The target is a putative DNA-binding phage-related protein from Providencia.

Target sequence: MKNDDLALVSLADLKAELLQDNEVQQRYLELQVRKALIYDLKSARIAKKLTQSQVADRMHTQKQNVSRLEQGEFDPKLGTLLKYAEAVGGRITVDFSQK

Starting antibody Fv, numbered sequentially along VH and VL: VH: QVQLVQSGAEVKKPGASVKVSCKASGYTFTSDDMNWMRQAPGQGLEWMGWINTFYGSSTYADKFQGRVTFTLDTSISTAYMELSRLRSDDTAVYYCARVAYDDDTFRVYWGQGTLVTVSS VL: DVVMTQSPLSLPVTLGQPASISCRSSQSLGEPGYPIALHWYLQKPGQSPQLLIYLVSNRASGVPDRFSGSGSGTDFTLKISRVEAEDVGVYYCMQDDLGLWTFGQGTKLEIK

Predicted complex (target, then binder):
Amino acid sequence: MKNDDLALVSLADLKAELLQDNEVQQRYLELQVRKALIYDLKSARIAKKLTQSQVADRMHTQKQNVSRLEQGEFDPKLGTLLKYAEAVGGRITVDFSQK
Amino acid sequence: QVQLVQSGAEVKKPGASVKVSCKASGYTFTSDDMNWMRQAPGQGLEWMGWINTFYGSSTYADKFQGRVTFTLDTSISTAYMELSRLRSDDTAVYYCARVAYDDDTFRVYWGQGTLVTVSS
Amino acid sequence: DVVMTQSPLSLPVTLGQPASISCRSSQSLGEPGYPIALHWYLQKPGQSPQLLIYLVSNRASGVPDRFSGSGSGTDFTLKISRVEAEDVGVYYCMQDDLGLWTFGQGTKLEIK
């Protein structure tokens, strides 16, 4: 028995093991980018003090669709993201300056 | 049920530092920012700043710039506020607070407060 | 920097009478087409502050309808139509435009 008396696998260790697989690593990176984008869009809505209903109205969609988008549980269409960004007074752009 | 549970009261001498913790439960910790306030005895509320719990970046109120640091440990859903070079007028109750504006419902959840006493 | 100024700072009121608290900002609050981020908090004795009114005029969950908020630009008002014993405490206005928070000095409401 090792000194720790338990066969412990920390969440960090398990995550590192899974990320050794190239396909798993690619899916994980894509998820992190999506989460960050959704976070930024939600943060912009909150900064402008808009309700989900007010954003939905500006997007010409139902509040439930905005709520689902903000939960981050699916891969949204680009057009939906662009409409959301416009509704909160922003634009989505591609930045090539970082490396 | 959203809860913010802060660390216990502290007594410090002038010139020391204090680190107050705020443990969050009942929601995704990295989904909403954490605000920090304080209130000296018999005085009003004073905003100290906020930390972005997703990116870890902070905004500090001008009065505290250079003396306060916000940090996170996302593995235990905990935010920290450290105030350095303490003075007697830093004696206050320190609060963390989370703003939620989901589902058209505006809510603010406050921690219970942490009394920090600075005395010789 | 936005400064929030409350008046009065002390407000003795007879039970059942109306009360009014003024909050003035050093700059006009809000942008055209966006809600005004002006809020009111009540801190009852020995408690953490609790949200009372958000975005000028919306009552938070569980807040009685004797509380109302109004205003625009630089001038905002909290009104209590009939003061009850449970309304004792310190009232704060607060702006959080673009996530930078500023509190007023507070108004202590007491029963005469």
């Amino acid at each position: 028995m090792k000194n720790d008396d338990l066969a412990l696998v920390s969440l960090a260790d398990l995550k590192a093991e899974l990320l050794q697989d190239n396909e798993v690593q690619q899916r994980y990176l894509e998820l992190q980018v999506r989460k960050a984008l959704i976070y930024d869009l939600k943060s912009a809505r909150i900064a402008k003090k808009l309700t989900q209903s007010q954003v939905a109205d500006r997007m010409h969609t139902q509040k439930q669709n905005v709520s689902r988008l903000e939960q981050g549980e699916f891969d949204p269409k680009l057009g939906t993201l662009l409409k959301y960004a416009e509704a909160v007074g922003g634009r989505i752009t591609v930045d090539f300056s970082q490396k | 049920q959203v809860q913010l549970v802060q660390s216990g009261a502290e007594v410090k001498k002038p010139g020391a530092s204090v680190k107050v913790s705020c443990k969050a439960s009942g929601y995704t910790f990295t989904s909403d920012d954490m605000n920090w306030m304080r209130q000296a005895p018999g005085q009003g509320l004073e905003w100290m700043g906020w930390i972005n719990t997703f990116y870890g970046s902070s905004t500090y109120a001008d009065k505290f710039q250079g003396r306060v640091t916000f940090t996170l440990d996302t593995s235990i859903s905990t935010a920290y506020m450290e105030l350095s070079r303490l003075r007697s007028d830093d004696t206050a109750v320190y609060y963390c607070a989370r703003v939620a504006y989901d589902d058209d419902t505006f809510r603010v959840y406050w921690g219970q407060g942490t009394l920090v006493t600075v005395s010789s | 920097d936005v400064v929030m100024t409350q008046s009065p700072l002390s407000l003795p009121v007879t039970l059942g009478q109306p009360a009014s608290i003024s909050c003035r900002s050093s700059q006009s609050l809000g942008e055209p087409g966006y809600p005004i981020a002006l809020h009111w908090y009540l801190q009852k004795p020995g408690q953490s502050p609790q949200l009372l009114i958000y975005l000028v005029s919306n009552r938070a969950s569980g807040v009685p309808d004797r509380f109302s908020g109004s205003g625009s630009g630089t001038d905002f008002t909290l009104k209590i139509s009939r003061v009850e014993a449970e309304d004792v405490g310190v009232y704060y206005c607060m702006q959080d435009d673009l996530g930078l928070w500023t509190f007023g000095q507070g108004t202590k409401l007491e029963i005469k």

All structures and binding changes here are computed predictions, not measurements.

Q: VH Y55 contacts target Y39 and D40, VH D103 forms a salt bridge with target K63, and VH D104 hydrogen-bonds to target Q52 and S53. Do VH Y55N, D103W and D104W leave predicted binding unchanged?

A: No, it goes down, and the starting Fv remains the working design. The mutant cannot be placed reliably. Two bulky tryptophans may suit this polar patch poorly, though losing the tyrosine could also matter.

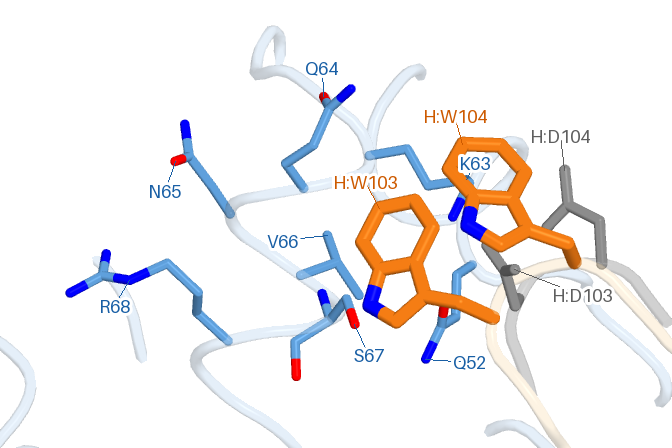
VH D103W and D104W overlaid on the earlier pose near target Q52 and K63, with old side chains gray, new ones orange and target residues blue. In every panel, a dashed line is a polar contact in that particular model; the discussion ignores those that don't recur across predictions.

Q: VH T30 only grazes target Y39. What is the expected effect of VH T30M?

A: Essentially none, so it is not kept. Methionine also just brushes Y39, suggesting a peripheral position.

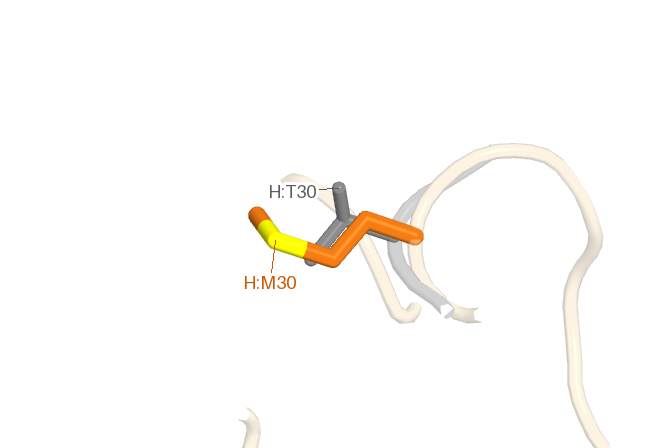
VH T30M, with no target residue close enough to draw.

Q: VH D32 pairs with target K42, while VH Y101 lies against target K49, L50 and T51. Are VH D32T and Y101I predicted to harm binding?

A: No, they are advantageous in the model, and both enter the working design. Threonine gives up the salt bridge. Isoleucine keeps a backbone hydrogen bond to target R45 and meets I46, K49 and T51. Its hydrophobic fit against I46 may help, but neither mutation is tested alone.

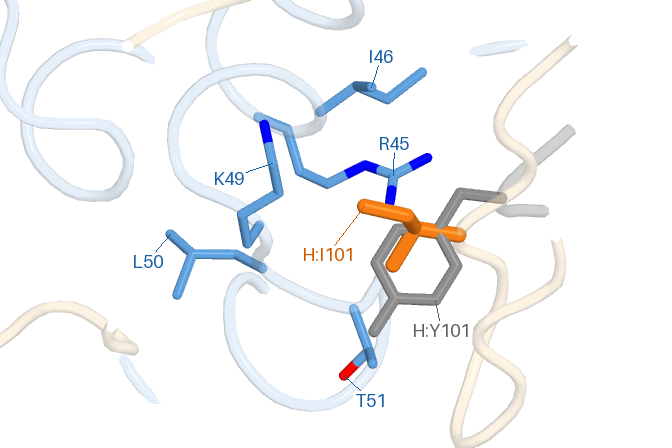
VH Y101I beside target R45, I46, K49, L50 and T51.

Q: VH T53 skims target Y39, VH F54 covers target K35, A36 and Y39, and VL Y34 rests against target K48, L50, R58 and V88. Do VH T53W, VH F54M and VL Y34E make a stronger predicted partner?

A: No, a far weaker one, and they are dropped. No dependable pose emerges. Removing two packed aromatic rings or crowding in a tryptophan could be responsible.

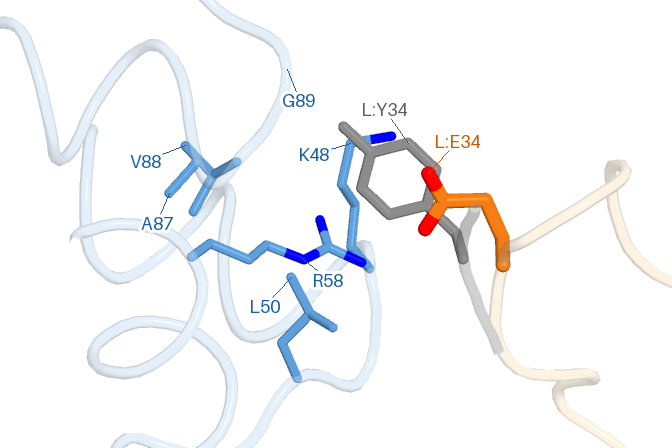
VL Y34E near target K48, L50, R58 and V88.

Q: VH D103 contacts target T51, S53 and K63, VL A37 touches target K49, and VL L98 touches target A47. Is combining VH D103H, VL A37Q and VL L98Y neutral?

A: Yes, predicted binding is about the same, and none is kept. Histidine makes only faint contact, while glutamine hydrogen-bonds to target A47 and K49 and tyrosine reaches K48. Gains and losses may cancel.

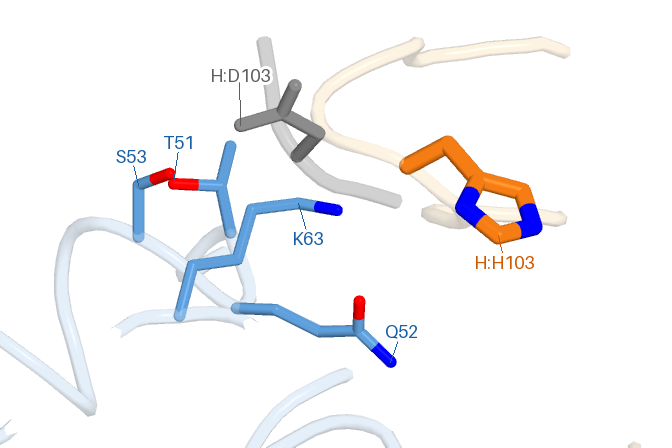
VH D103H near target T51, Q52, S53 and K63.

Q: VH D103 hydrogen-bonds to target S53 through its side chain. Does VH D103N alone leave predicted binding unchanged?

A: Yes, roughly, so aspartate stays. Asparagine loses that bond but retains the backbone bond to target T51 and contact with K63. The charge here seems dispensable.

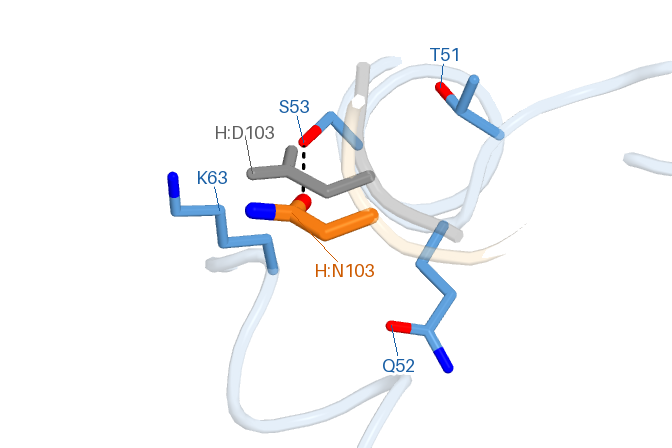
VH D103N beside target T51, S53 and K63.

Q: VH D102 lightly touches target R45 and Q52, and VL L98 sits against target A47. What should VH D102S with VL L98F do?

A: They are expected to diminish binding and are set aside. The pose is too uncertain to explain why. The earlier tolerance of VL L98Y points tentatively to the lost aspartate.

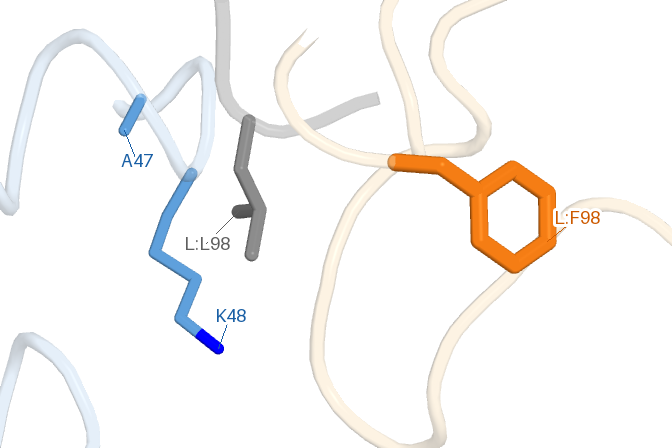
VL L98F overlaid on the earlier pose beside target A47 and K48.

Q: VL E31 forms a salt bridge with target K48. Is VL E31R deleterious?

A: No, it is predicted to be advantageous and joins the working design. Arginine hardly contacts K48, and the salt bridge is gone, so the contacts do not explain this gain.

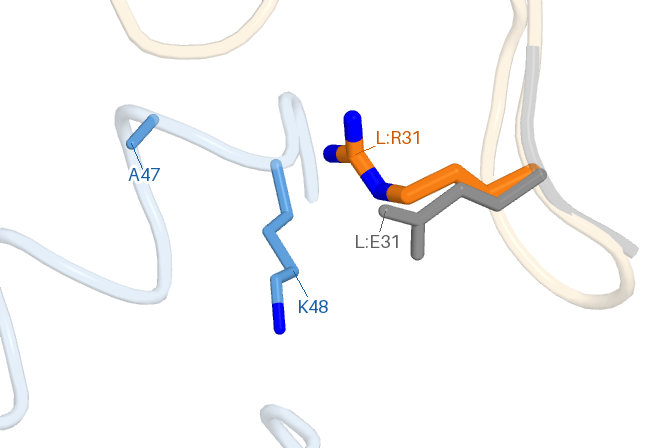
VL E31R near target A47 and K48.

Q: VH N52 hydrogen-bonds to target Y39, VH F54 covers target K35, A36 and Y39, and VL Y34 lies against target K48 and L50. Do VH N52R, VH F54L and VL Y34D give the target a stronger partner?

A: Yes, a stronger predicted partner, and all three carry forward. Arginine lies along target Y39, pairs with D40 and hydrogen-bonds to S43. Aspartate forms salt bridges with target K48 and R58, while leucine loses the K35 contact. The new charge pairs plausibly drive the gain.

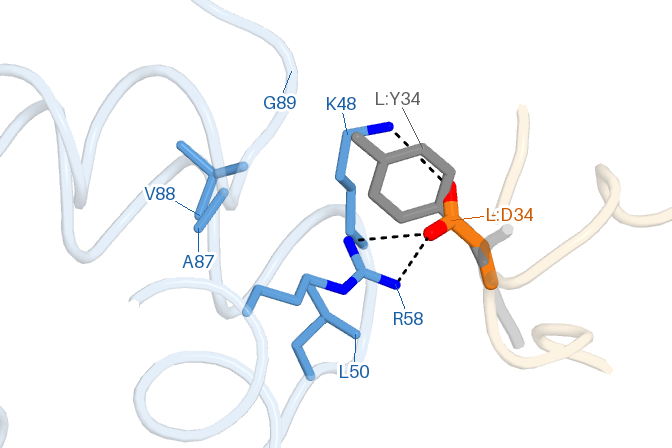
VL Y34D near target K48, L50 and R58.

Q: VH R52 pairs with target D40, VH I101 fits against target I46, K49 and T51, and VH D102 grazes target K42. Are VH R52S, I101L and D102R neutral together?

A: No, they are predicted to be severely detrimental and are discarded. There is no reliable pose, but serine cannot preserve the salt bridge, and the new arginine may be repelled by target K42 and R45.

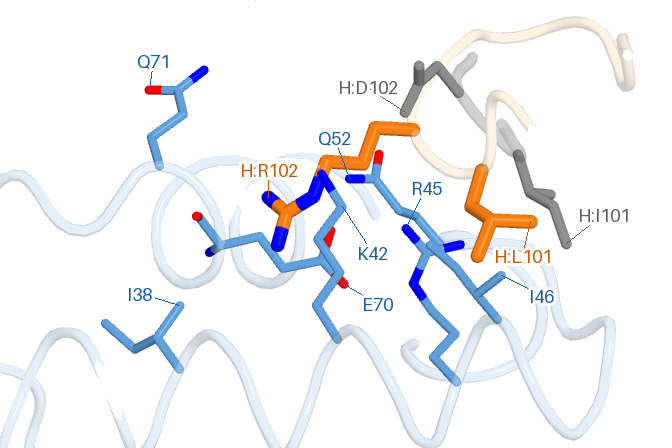
VH I101L and D102R overlaid on the earlier pose near target K42, R45, I46 and E70.

Q: VH L54 touches target A36 and Y39, VL G33 bonds through its backbone to target R58, and VL D34 pairs with target K48 and R58. Do VH L54F, VL G33T and VL D34Y leave predicted binding unchanged?

A: No, it goes up, and this mutant becomes the working design. Phenylalanine regains target K35, tyrosine again covers K48 and L50, and threonine keeps the backbone bond. Aromatic packing may outweigh the lost salt bridges. Since two mutations are reversions, VH N52R looks the likelier source of the previous gain.

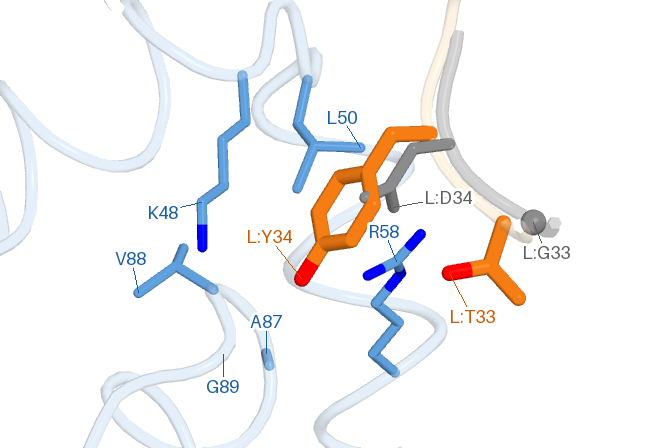
VL D34Y and G33T near target K48, L50 and R58.

Q: VH D104 contacts target T51, S53 and K63, VL Y34 covers target K48 and L50, and VL D96 forms a salt bridge with target K49. What is the expected effect of VH D104S, VL Y34F and VL D96S?

A: They are expected to diminish binding sharply, so none is retained. VH S104 has no stable contact, and VL S96 holds target K49 by hydrogen bonds alone. Phenylalanine still packs well, so the lost carboxylates are the likelier cause.

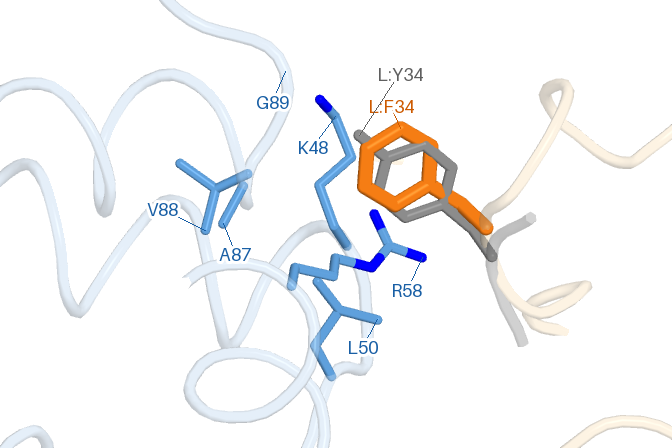
VL Y34F beside target K48, L50, R58 and V88.

Q: VH Y55 rests against target A36, Y39 and D40 and hydrogen-bonds to D40. Is VH Y55M deleterious?

A: No, it is predicted to be neutral, and tyrosine stays. Methionine loses target D40 but still touches A36 and Y39, and VH T32 and D33 gain contacts with Y39. Nonpolar packing may suffice here.

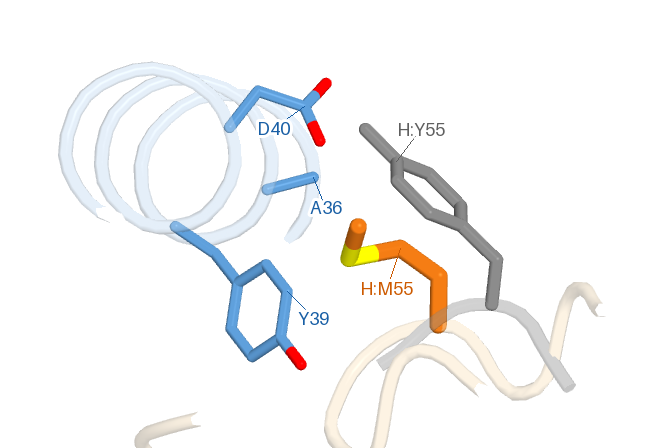
VH Y55M beside target A36, Y39 and D40.

Q: VH F54 spans target K35, A36 and Y39, VL T33 bonds to target R58, and VL A37 touches target K49. Do VH F54V, VL T33D and VL A37P make a stronger predicted partner?

A: No, a weaker one, so the working design stands. Both VL positions keep their contacts, but valine falls short of target K35. That lost reach may contribute, although no mutation is isolated.

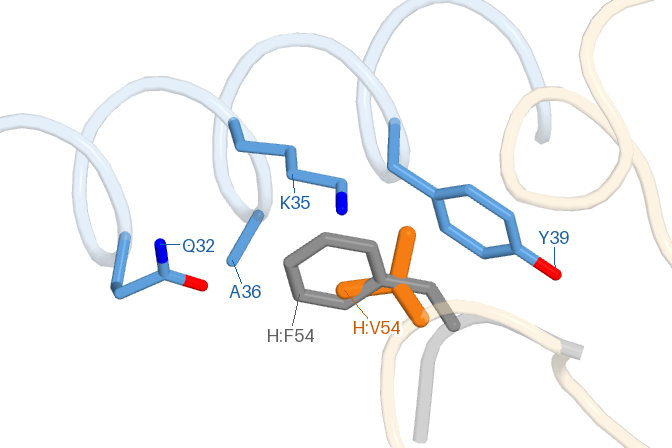
VH F54V near target Q32, K35, A36 and Y39.

Q: VH V99 and I101 both lean on target I46, and VH D104 hydrogen-bonds to target S53. Is combining VH V99F, I101L and D104Y neutral?

A: No, it is predicted to be highly detrimental and is not adopted. The binding geometry is uncertain. The new rings may crowd the interface and disrupt the bonds to S53.

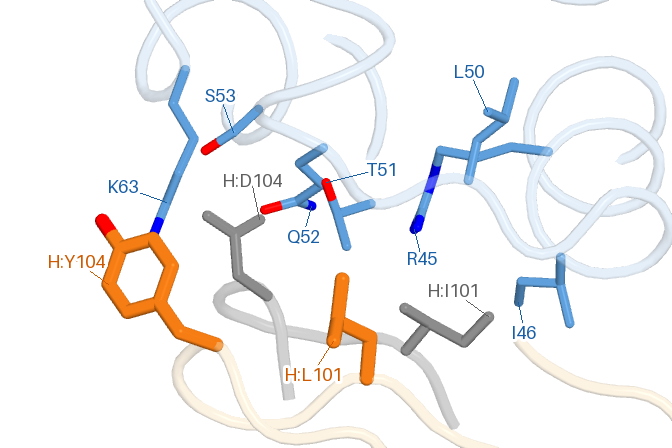
VH I101L and D104Y overlaid on the earlier pose near target I46, T51, S53 and K63.

The best design carries VH D32T, N52R and Y101I with VL E31R and G33T. Its predicted binding is far better than that of the starting Fv, with moderate confidence in the modelled interface.

Final sequence: VH: QVQLVQSGAEVKKPGASVKVSCKASGYTFTSTDMNWMRQAPGQGLEWMGWIRTFYGSSTYADKFQGRVTFTLDTSISTAYMELSRLRSDDTAVYYCARVAIDDDTFRVYWGQGTLVTVSS VL: DVVMTQSPLSLPVTLGQPASISCRSSQSLGRPTYPIALHWYLQKPGQSPQLLIYLVSNRASGVPDRFSGSGSGTDFTLKISRVEAEDVGVYYCMQDDLGLWTFGQGTKLEIK

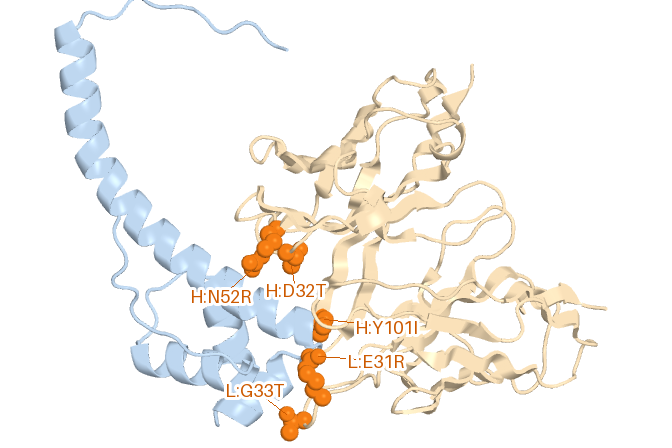
The final complex, with the target pale blue, the binder pale orange and side chains that differ from the start as orange spheres.

Along the target helix bearing K35, Y39, D40 and I46, the predictions favor a long positive side chain at VH 52, phenylalanine at VH 54, tyrosine or methionine at VH 55, and compact branched residues at VH 99 and 101. Around target K48, K49 and L50, they favor an aromatic ring at VL 34 and aspartate at VL 96. Near target S53 and K63, they favor aspartate at VH 104, while VH 103 need not be charged. Arginine at VL 31 is preferred for no evident structural reason.

The predictions disfavor replacing VH D102 or D104, adding bulky rings to that loop, and shrinking VH F54 to valine, though each warning rests on combined mutations. Overall, they favor close packing with a few well-placed charges over pairing every target lysine with an acid.